The target is a DNA-binding protein, or possibly one domain of it.

Target sequence: MKHDNDNGPRLLGRREAAAYCGIAESTFSMWVATMKMPRPIAGTRKWDKRAIDSRLDELSGLGTNDNEDPYEKWMRENAGSA

Starting minibinder sequence: NPANGPDGFSPADTERILRNAREIYGGAKRIAASPSASDLARAGARRLMRSIRSDLTEDLRDDPEALARLRRILQ

All structures and binding outcomes here are computed predictions, not measurements.

The first mutant has isoleucine in place of Arg16, in the binder's first helix, and glutamate in place of Ser54, in its second. The starting design has no reliable placement on the target, so the old contacts are unknown. When the pair is introduced, predicted binding improves greatly, and this mutant becomes the reference, the best design so far. Glu54 forms a salt bridge with target Arg39, while Ile16 only grazes target Ser26. The charge pair may anchor the helix, but neither substitution is tested alone.

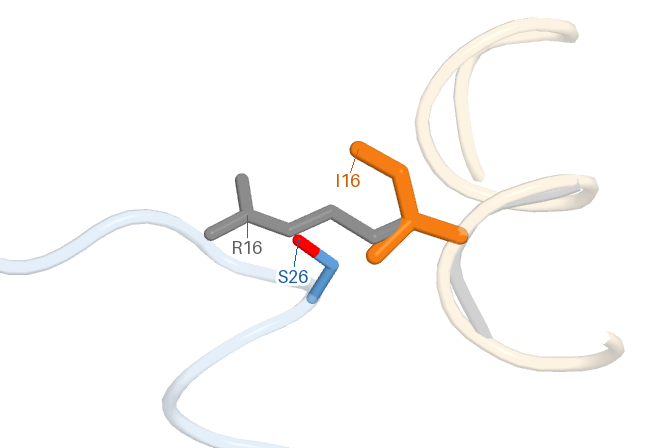
Isoleucine in place of Arg16 near target Ser26, with the old binder laid onto the new pose, the old side chain gray, the new one orange and the target blue. These views use one predicted model apiece and draw its polar contacts as dashes; only those that persist from model to model count as bonds in the text.

Next comes glutamate in place of Asp13, a first-helix residue that rests against target Ser26, close to the like charge of target Glu25. In terms of predicted binding, this is a step backward from the reference. Glu13 leaves Ser26 and lies against Glu25, so the longer side chain probably gives up a useful contact while keeping the repulsion.

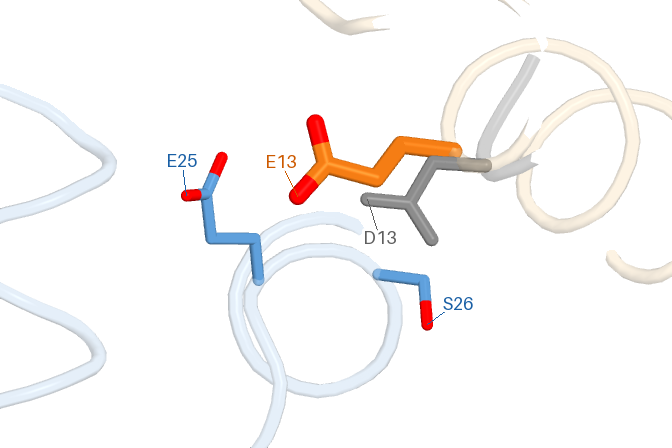
Glutamate in place of Asp13, with target Glu25 and Ser26.

Phenylalanine in place of Arg47 is paired with lysine in place of Arg61. Arg47, in the second helix, touches target Met35, and Arg61, in a loop, sits near the similarly charged target Arg45. The predicted outcome is a large loss of affinity. The binder can no longer be placed with confidence, leaving no contacts to show which substitution is responsible.

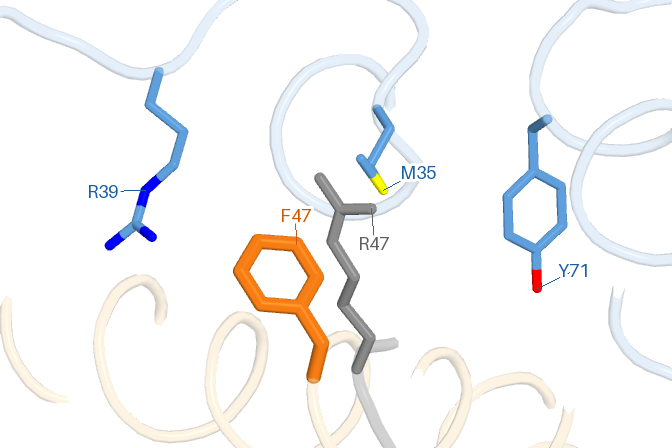
Phenylalanine in place of Arg47, with target Met35, Arg39 and Tyr71.

Another mutant has aspartate in place of Gly5, valine in place of Asp55 and tyrosine in place of Arg61. Loop residue Gly5 makes a backbone hydrogen bond to target Arg15, Asp55 in the second helix touches target Ala33, and Arg61 lies near target Arg45. Bearing these substitutions, the binder is expected to bind far more strongly, and all three pass into the reference. Val55 covers target Val32, Ala33 and Arg39, binder Tyr61 and Asp7 both meet Arg45, and Asp5 just brushes Arg15. Better nonpolar packing and relief of charge repulsion are plausible causes, though their shares cannot be separated.

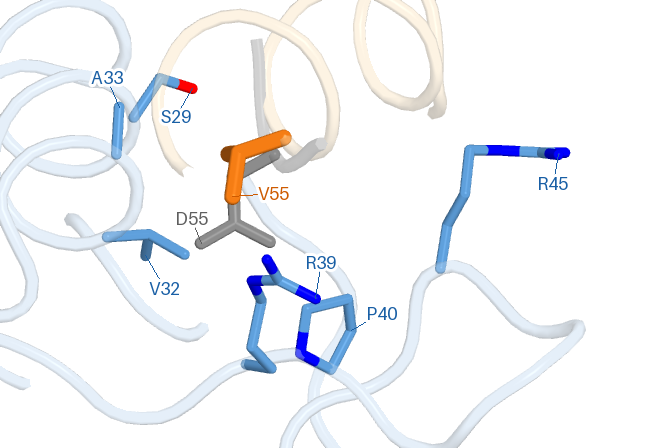
Valine in place of Asp55, with target Ser29, Val32, Ala33, Arg39, Pro40 and Arg45.

Phenylalanine in place of Ile17 comes with tryptophan in place of Gly44 and glycine in place of Arg47. Ile17, in the first helix, touches target Ser26. In the second, Gly44 has no stable partner and Arg47 now only skims target Met35. Once these are introduced, the modelled interaction weakens sharply. Phe17 spreads over target Ser26, Ser29 and Met30, Trp44 reaches target Tyr71, Trp74 and Met75, and Gly47 still skims Met35. Binder Asp7, Phe9 and Ile16 lose contacts as others form, suggesting that the added bulk disturbs the existing fit.

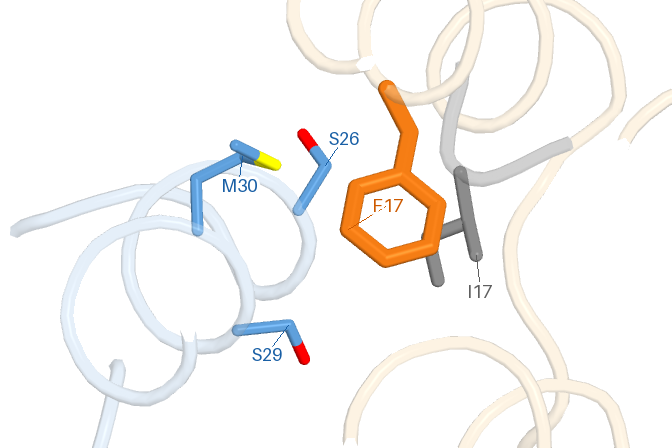
Phenylalanine in place of Ile17, with target Ser26, Ser29 and Met30.

The next mutant has arginine in place of Asp5, methionine in place of Asp13 and lysine in place of Leu40. Asp5 brushes target Arg15, Asp13 sits on target Ser26 near Glu25, and Leu40, in the second helix, has no lasting contact. When these enter the reference, predicted binding holds about steady, and they are not kept. Met13 retains Ser26, Arg5 and Lys40 find no regular partner, and binder Asp7 loses target Arg45. Removing the repulsion at position 13 seems to bring little, unless the other substitutions offset it.

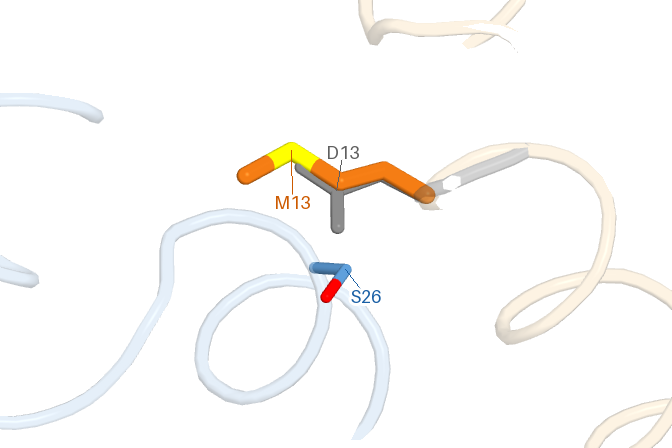
Methionine in place of Asp13 beside target Ser26, with the old binder laid onto the new pose.

Isoleucine in place of Ser51 alters a second-helix residue that hydrogen-bonds to the backbone of target Ala33 and touches target Met35. For computed binding, this is a large step backward. Ile51 contacts both residues but has no hydroxyl for the hydrogen bond, and the contacts of binder Asp7 and Phe9 change too. The site probably needs a small polar side chain.

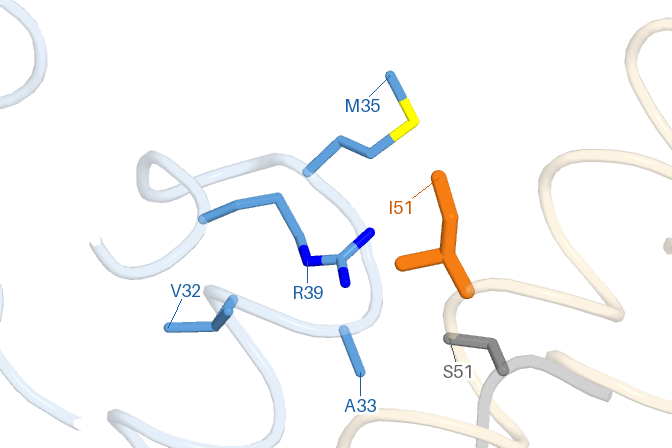
Isoleucine in place of Ser51, with target Val32, Ala33, Met35 and Arg39.

Glutamate in place of Arg47 and proline in place of Leu56 both fall in the second helix, where Arg47 grazes target Met35 and Leu56 lies against target Met30 and Ala33. The prediction is a large loss of affinity. No dependable binding pose emerges. Proline lacks the backbone amide hydrogen that a helix uses and may distort this one, although the charge reversal could also contribute.

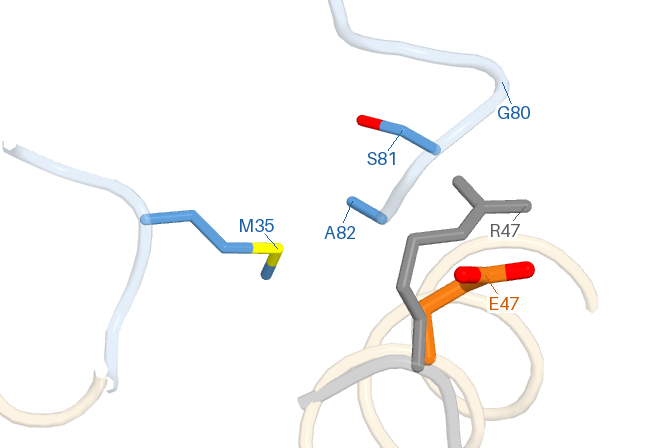
Glutamate in place of Arg47, with the mutant laid onto the earlier pose beside target Met35, Gly80, Ser81 and Ala82.

Phenylalanine in place of Ile17 returns, now with isoleucine in place of Leu56. Ile17 touches target Ser26, and Leu56 touches target Met30 and Ala33. With both substitutions, the binder is predicted to bind far less strongly. The pose shifts, Phe17 again spans target Ser26, Ser29 and Met30, and Ile56 hardly reaches leucine's partners. The ring may crowd the Met30 patch, or the branch near isoleucine's backbone may fit it poorly.

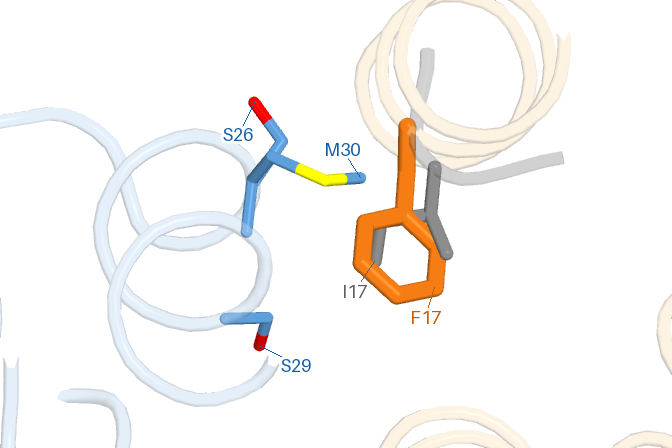
Phenylalanine in place of Ile17, shown against target Ser26, Ser29 and Met30.

Glutamine in place of Gly44 is combined with glutamate in place of Ser51 and methionine in place of Leu56. Gly44 has no consistent contact, Ser51 bonds to the backbone of target Ala33 beside Met35, and Leu56 covers target Met30 and Ala33. Once all three are introduced, the computed interaction weakens greatly. The binder's placement becomes uncertain. Loss of the serine hydrogen bond would agree with the Ile51 mutant, but that cause is not isolated here.

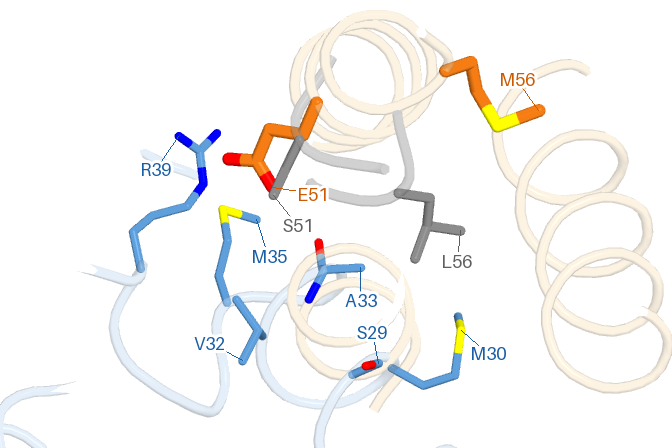
Methionine in place of Leu56 and glutamate in place of Ser51, laid onto the earlier pose with target Ser29, Met30, Val32, Ala33, Met35 and Arg39.

Another mutant puts phenylalanine in place of both Ala21 and Leu56. Ala21, in the first helix, lightly touches target Met30, while Leu56 sits on Met30 and Ala33. When both rings are introduced, predicted binding declines steeply. Phe21 finds no stable contact, Phe56 adds target Ser29 to leucine's partners, and binder Asp7 loses target Arg45. Space around Met30 may be too tight, though the contacts do not clearly explain so large a loss.

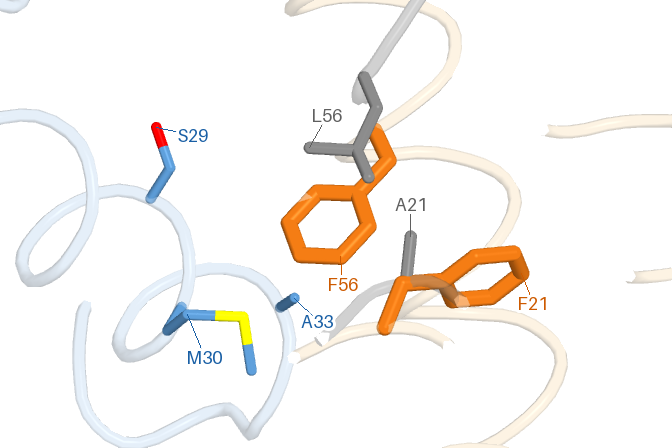
Phenylalanine in place of Leu56 and Ala21, with target Ser29, Met30 and Ala33.

Proline in place of Ile17 accompanies aspartate in place of Glu54 and phenylalanine in place of Leu56. On the target, Ile17 touches Ser26, Glu54 pairs with Arg39, and Leu56 meets Met30 and Ala33. In modelled binding, the mutant falls far behind the reference. Pro17 keeps Ser26, but Asp54 makes no salt bridge, Phe56 trades Ala33 for target Ser29, and binder Leu48 and Ser51 lose target Met35. Aspartate may be too short and proline may bend the first helix, so no single cause stands out.

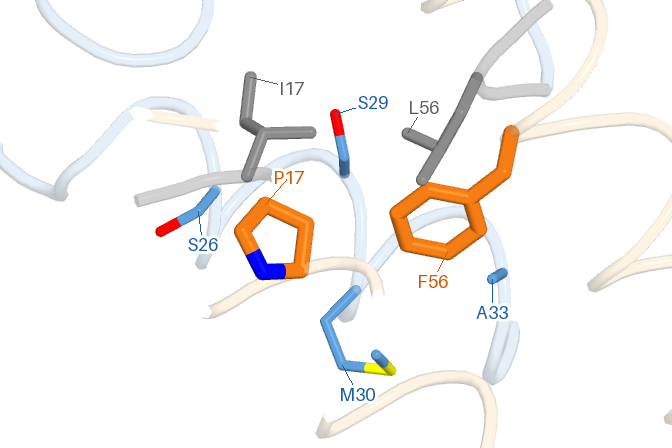
Phenylalanine in place of Leu56 and proline in place of Ile17, with target Ser26, Ser29, Met30 and Ala33.

Aspartate in place of Phe9 changes a loop residue that lies against target Arg14, Glu25 and Ser29. The predicted outcome is a loss of affinity. Asp9 gives up that packing and sits near the negative Glu25. The pose shifts, bringing binder Asp59 to Arg14 while binder Asp7 loses its backbone hydrogen bond there. Lost packing and repulsion probably act together.

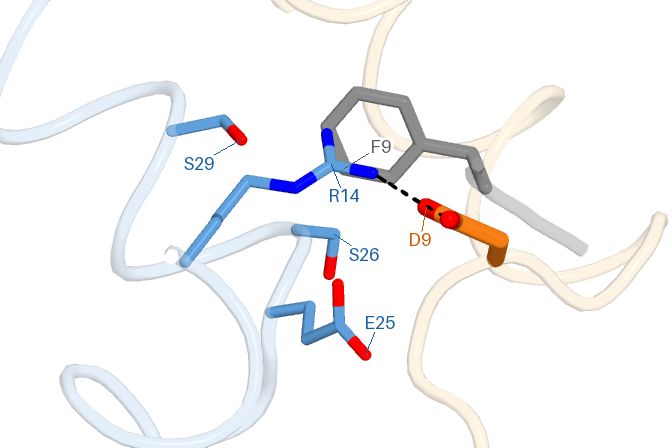
Aspartate in place of Phe9, with target Arg14, Glu25, Ser26 and Ser29.

Tyrosine in place of Val55 revisits the second-helix position facing target Val32, Ala33 and Arg39. Bearing this substitution, the binder is predicted to bind more strongly, and it becomes the reference. Tyr55 keeps valine's partners and extends to target Ser29, Pro40 and Trp47. The ring likely fills a broad, partly nonpolar surface that valine cannot span.

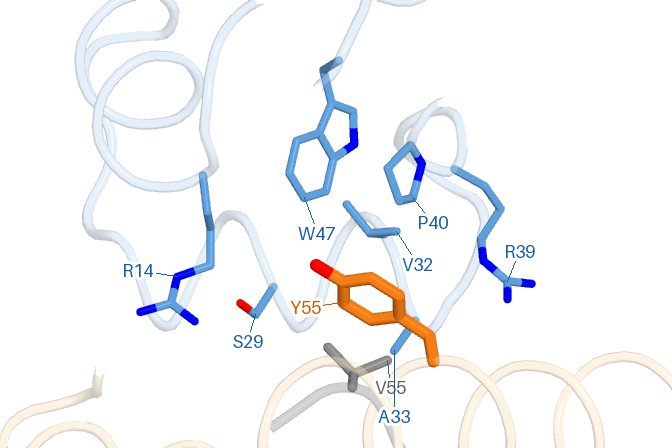
Tyrosine in place of Val55, with target Arg14, Ser29, Val32, Ala33, Arg39, Pro40 and Trp47.

The next mutant has valine in place of both Ile31 and Tyr55. Ile31, in the first helix, touches target Trp74, and Tyr55 covers the surface just described. Once both are introduced, the predicted interaction persists essentially unaltered, and the reference stays. Val31 has no steady partner, and Val55 retreats to target Val32, Ala33 and Arg39. The contacts do not explain the tie: either Val31 compensates somehow or tyrosine's advantage is modest.

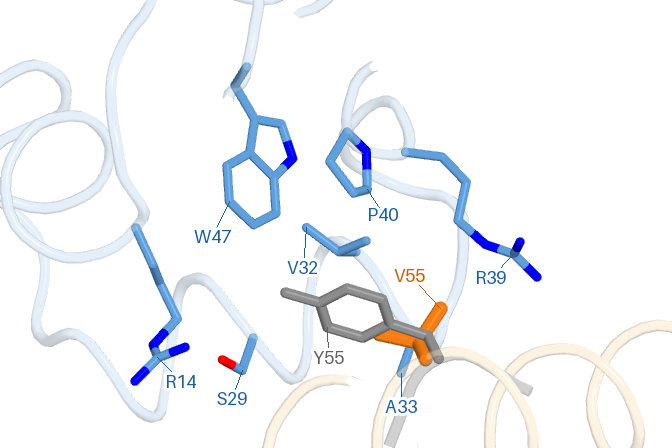
Valine in place of Tyr55, with target Arg14, Ser29, Val32, Ala33, Arg39, Pro40 and Trp47.

Tryptophan in place of Phe9 comes with tyrosine in place of Ile31 and alanine in place of Asp59. Phe9 now touches target Arg14 and Glu25, and Ile31 touches target Trp74. Asp59, in the second helix, makes a salt bridge with Arg14 and a hydrogen bond to target Ser29. When these substitutions are introduced, predicted binding declines. Trp9 keeps Arg14 and hydrogen-bonds to Ser29, Tyr31 loses Trp74, and the backbone of Ala59 bonds to target Arg45. Binder Leu56 also leaves target Met30. The lost salt bridge and packing may outweigh the new contacts.

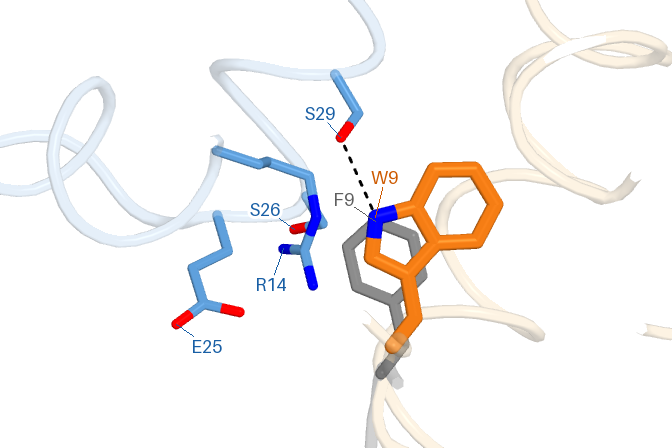
Tryptophan in place of Phe9, with target Arg14, Glu25, Ser26 and Ser29.

The best design overall differs from the start by Asp5, Ile16, Glu54, Tyr55 and Tyr61. Its interface is confidently modelled, and its predicted binding is far better than the starting design's.

Final sequence: NPANDPDGFSPADTEIILRNAREIYGGAKRIAASPSASDLARAGARRLMRSIREYLTEDLYDDPEALARLRRILQ

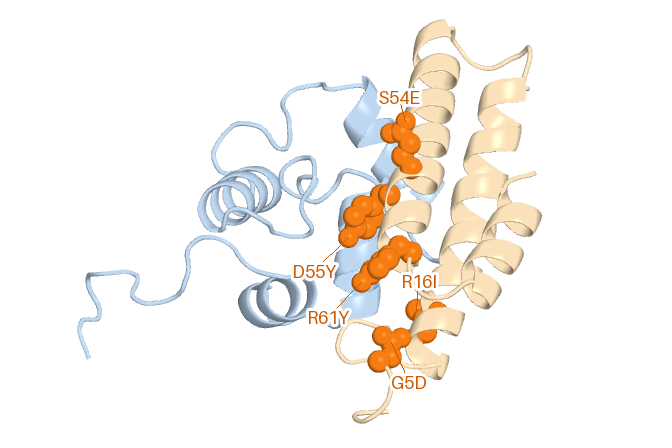
The whole final complex, with the target pale blue, the binder pale orange and the side chains that differ from the start as orange spheres.

The predictions favor a binder whose second helix covers the target from Ser29 to Pro40. That means a small hydrogen-bonding serine at binder position 51 for the backbone of target Ala33, and a side chain with nonpolar surface at 55, where tyrosine beats valine in the direct comparison. Glutamate at 54 for target Arg39, leucine at 56 for target Met30 and Ala33, and aspartate at 59 for target Arg14 also appear favored, though they are tested only in combinations. The same caution applies to isoleucines at 16 and 17 on target Ser26 and an uncharged tyrosine at 61 beside target Arg45. At binder position 9, phenylalanine is preferred to aspartate.

The predictions argue against moving negative charge toward target Glu25 and against replacing binder Ser51. Every mutant that replaces Leu56 or Arg47, puts proline in a helix or adds phenylalanine near target Met30 also fares far worse, although each carries several substitutions. Extra bulk is favored where it extends the existing contacts without displacing them.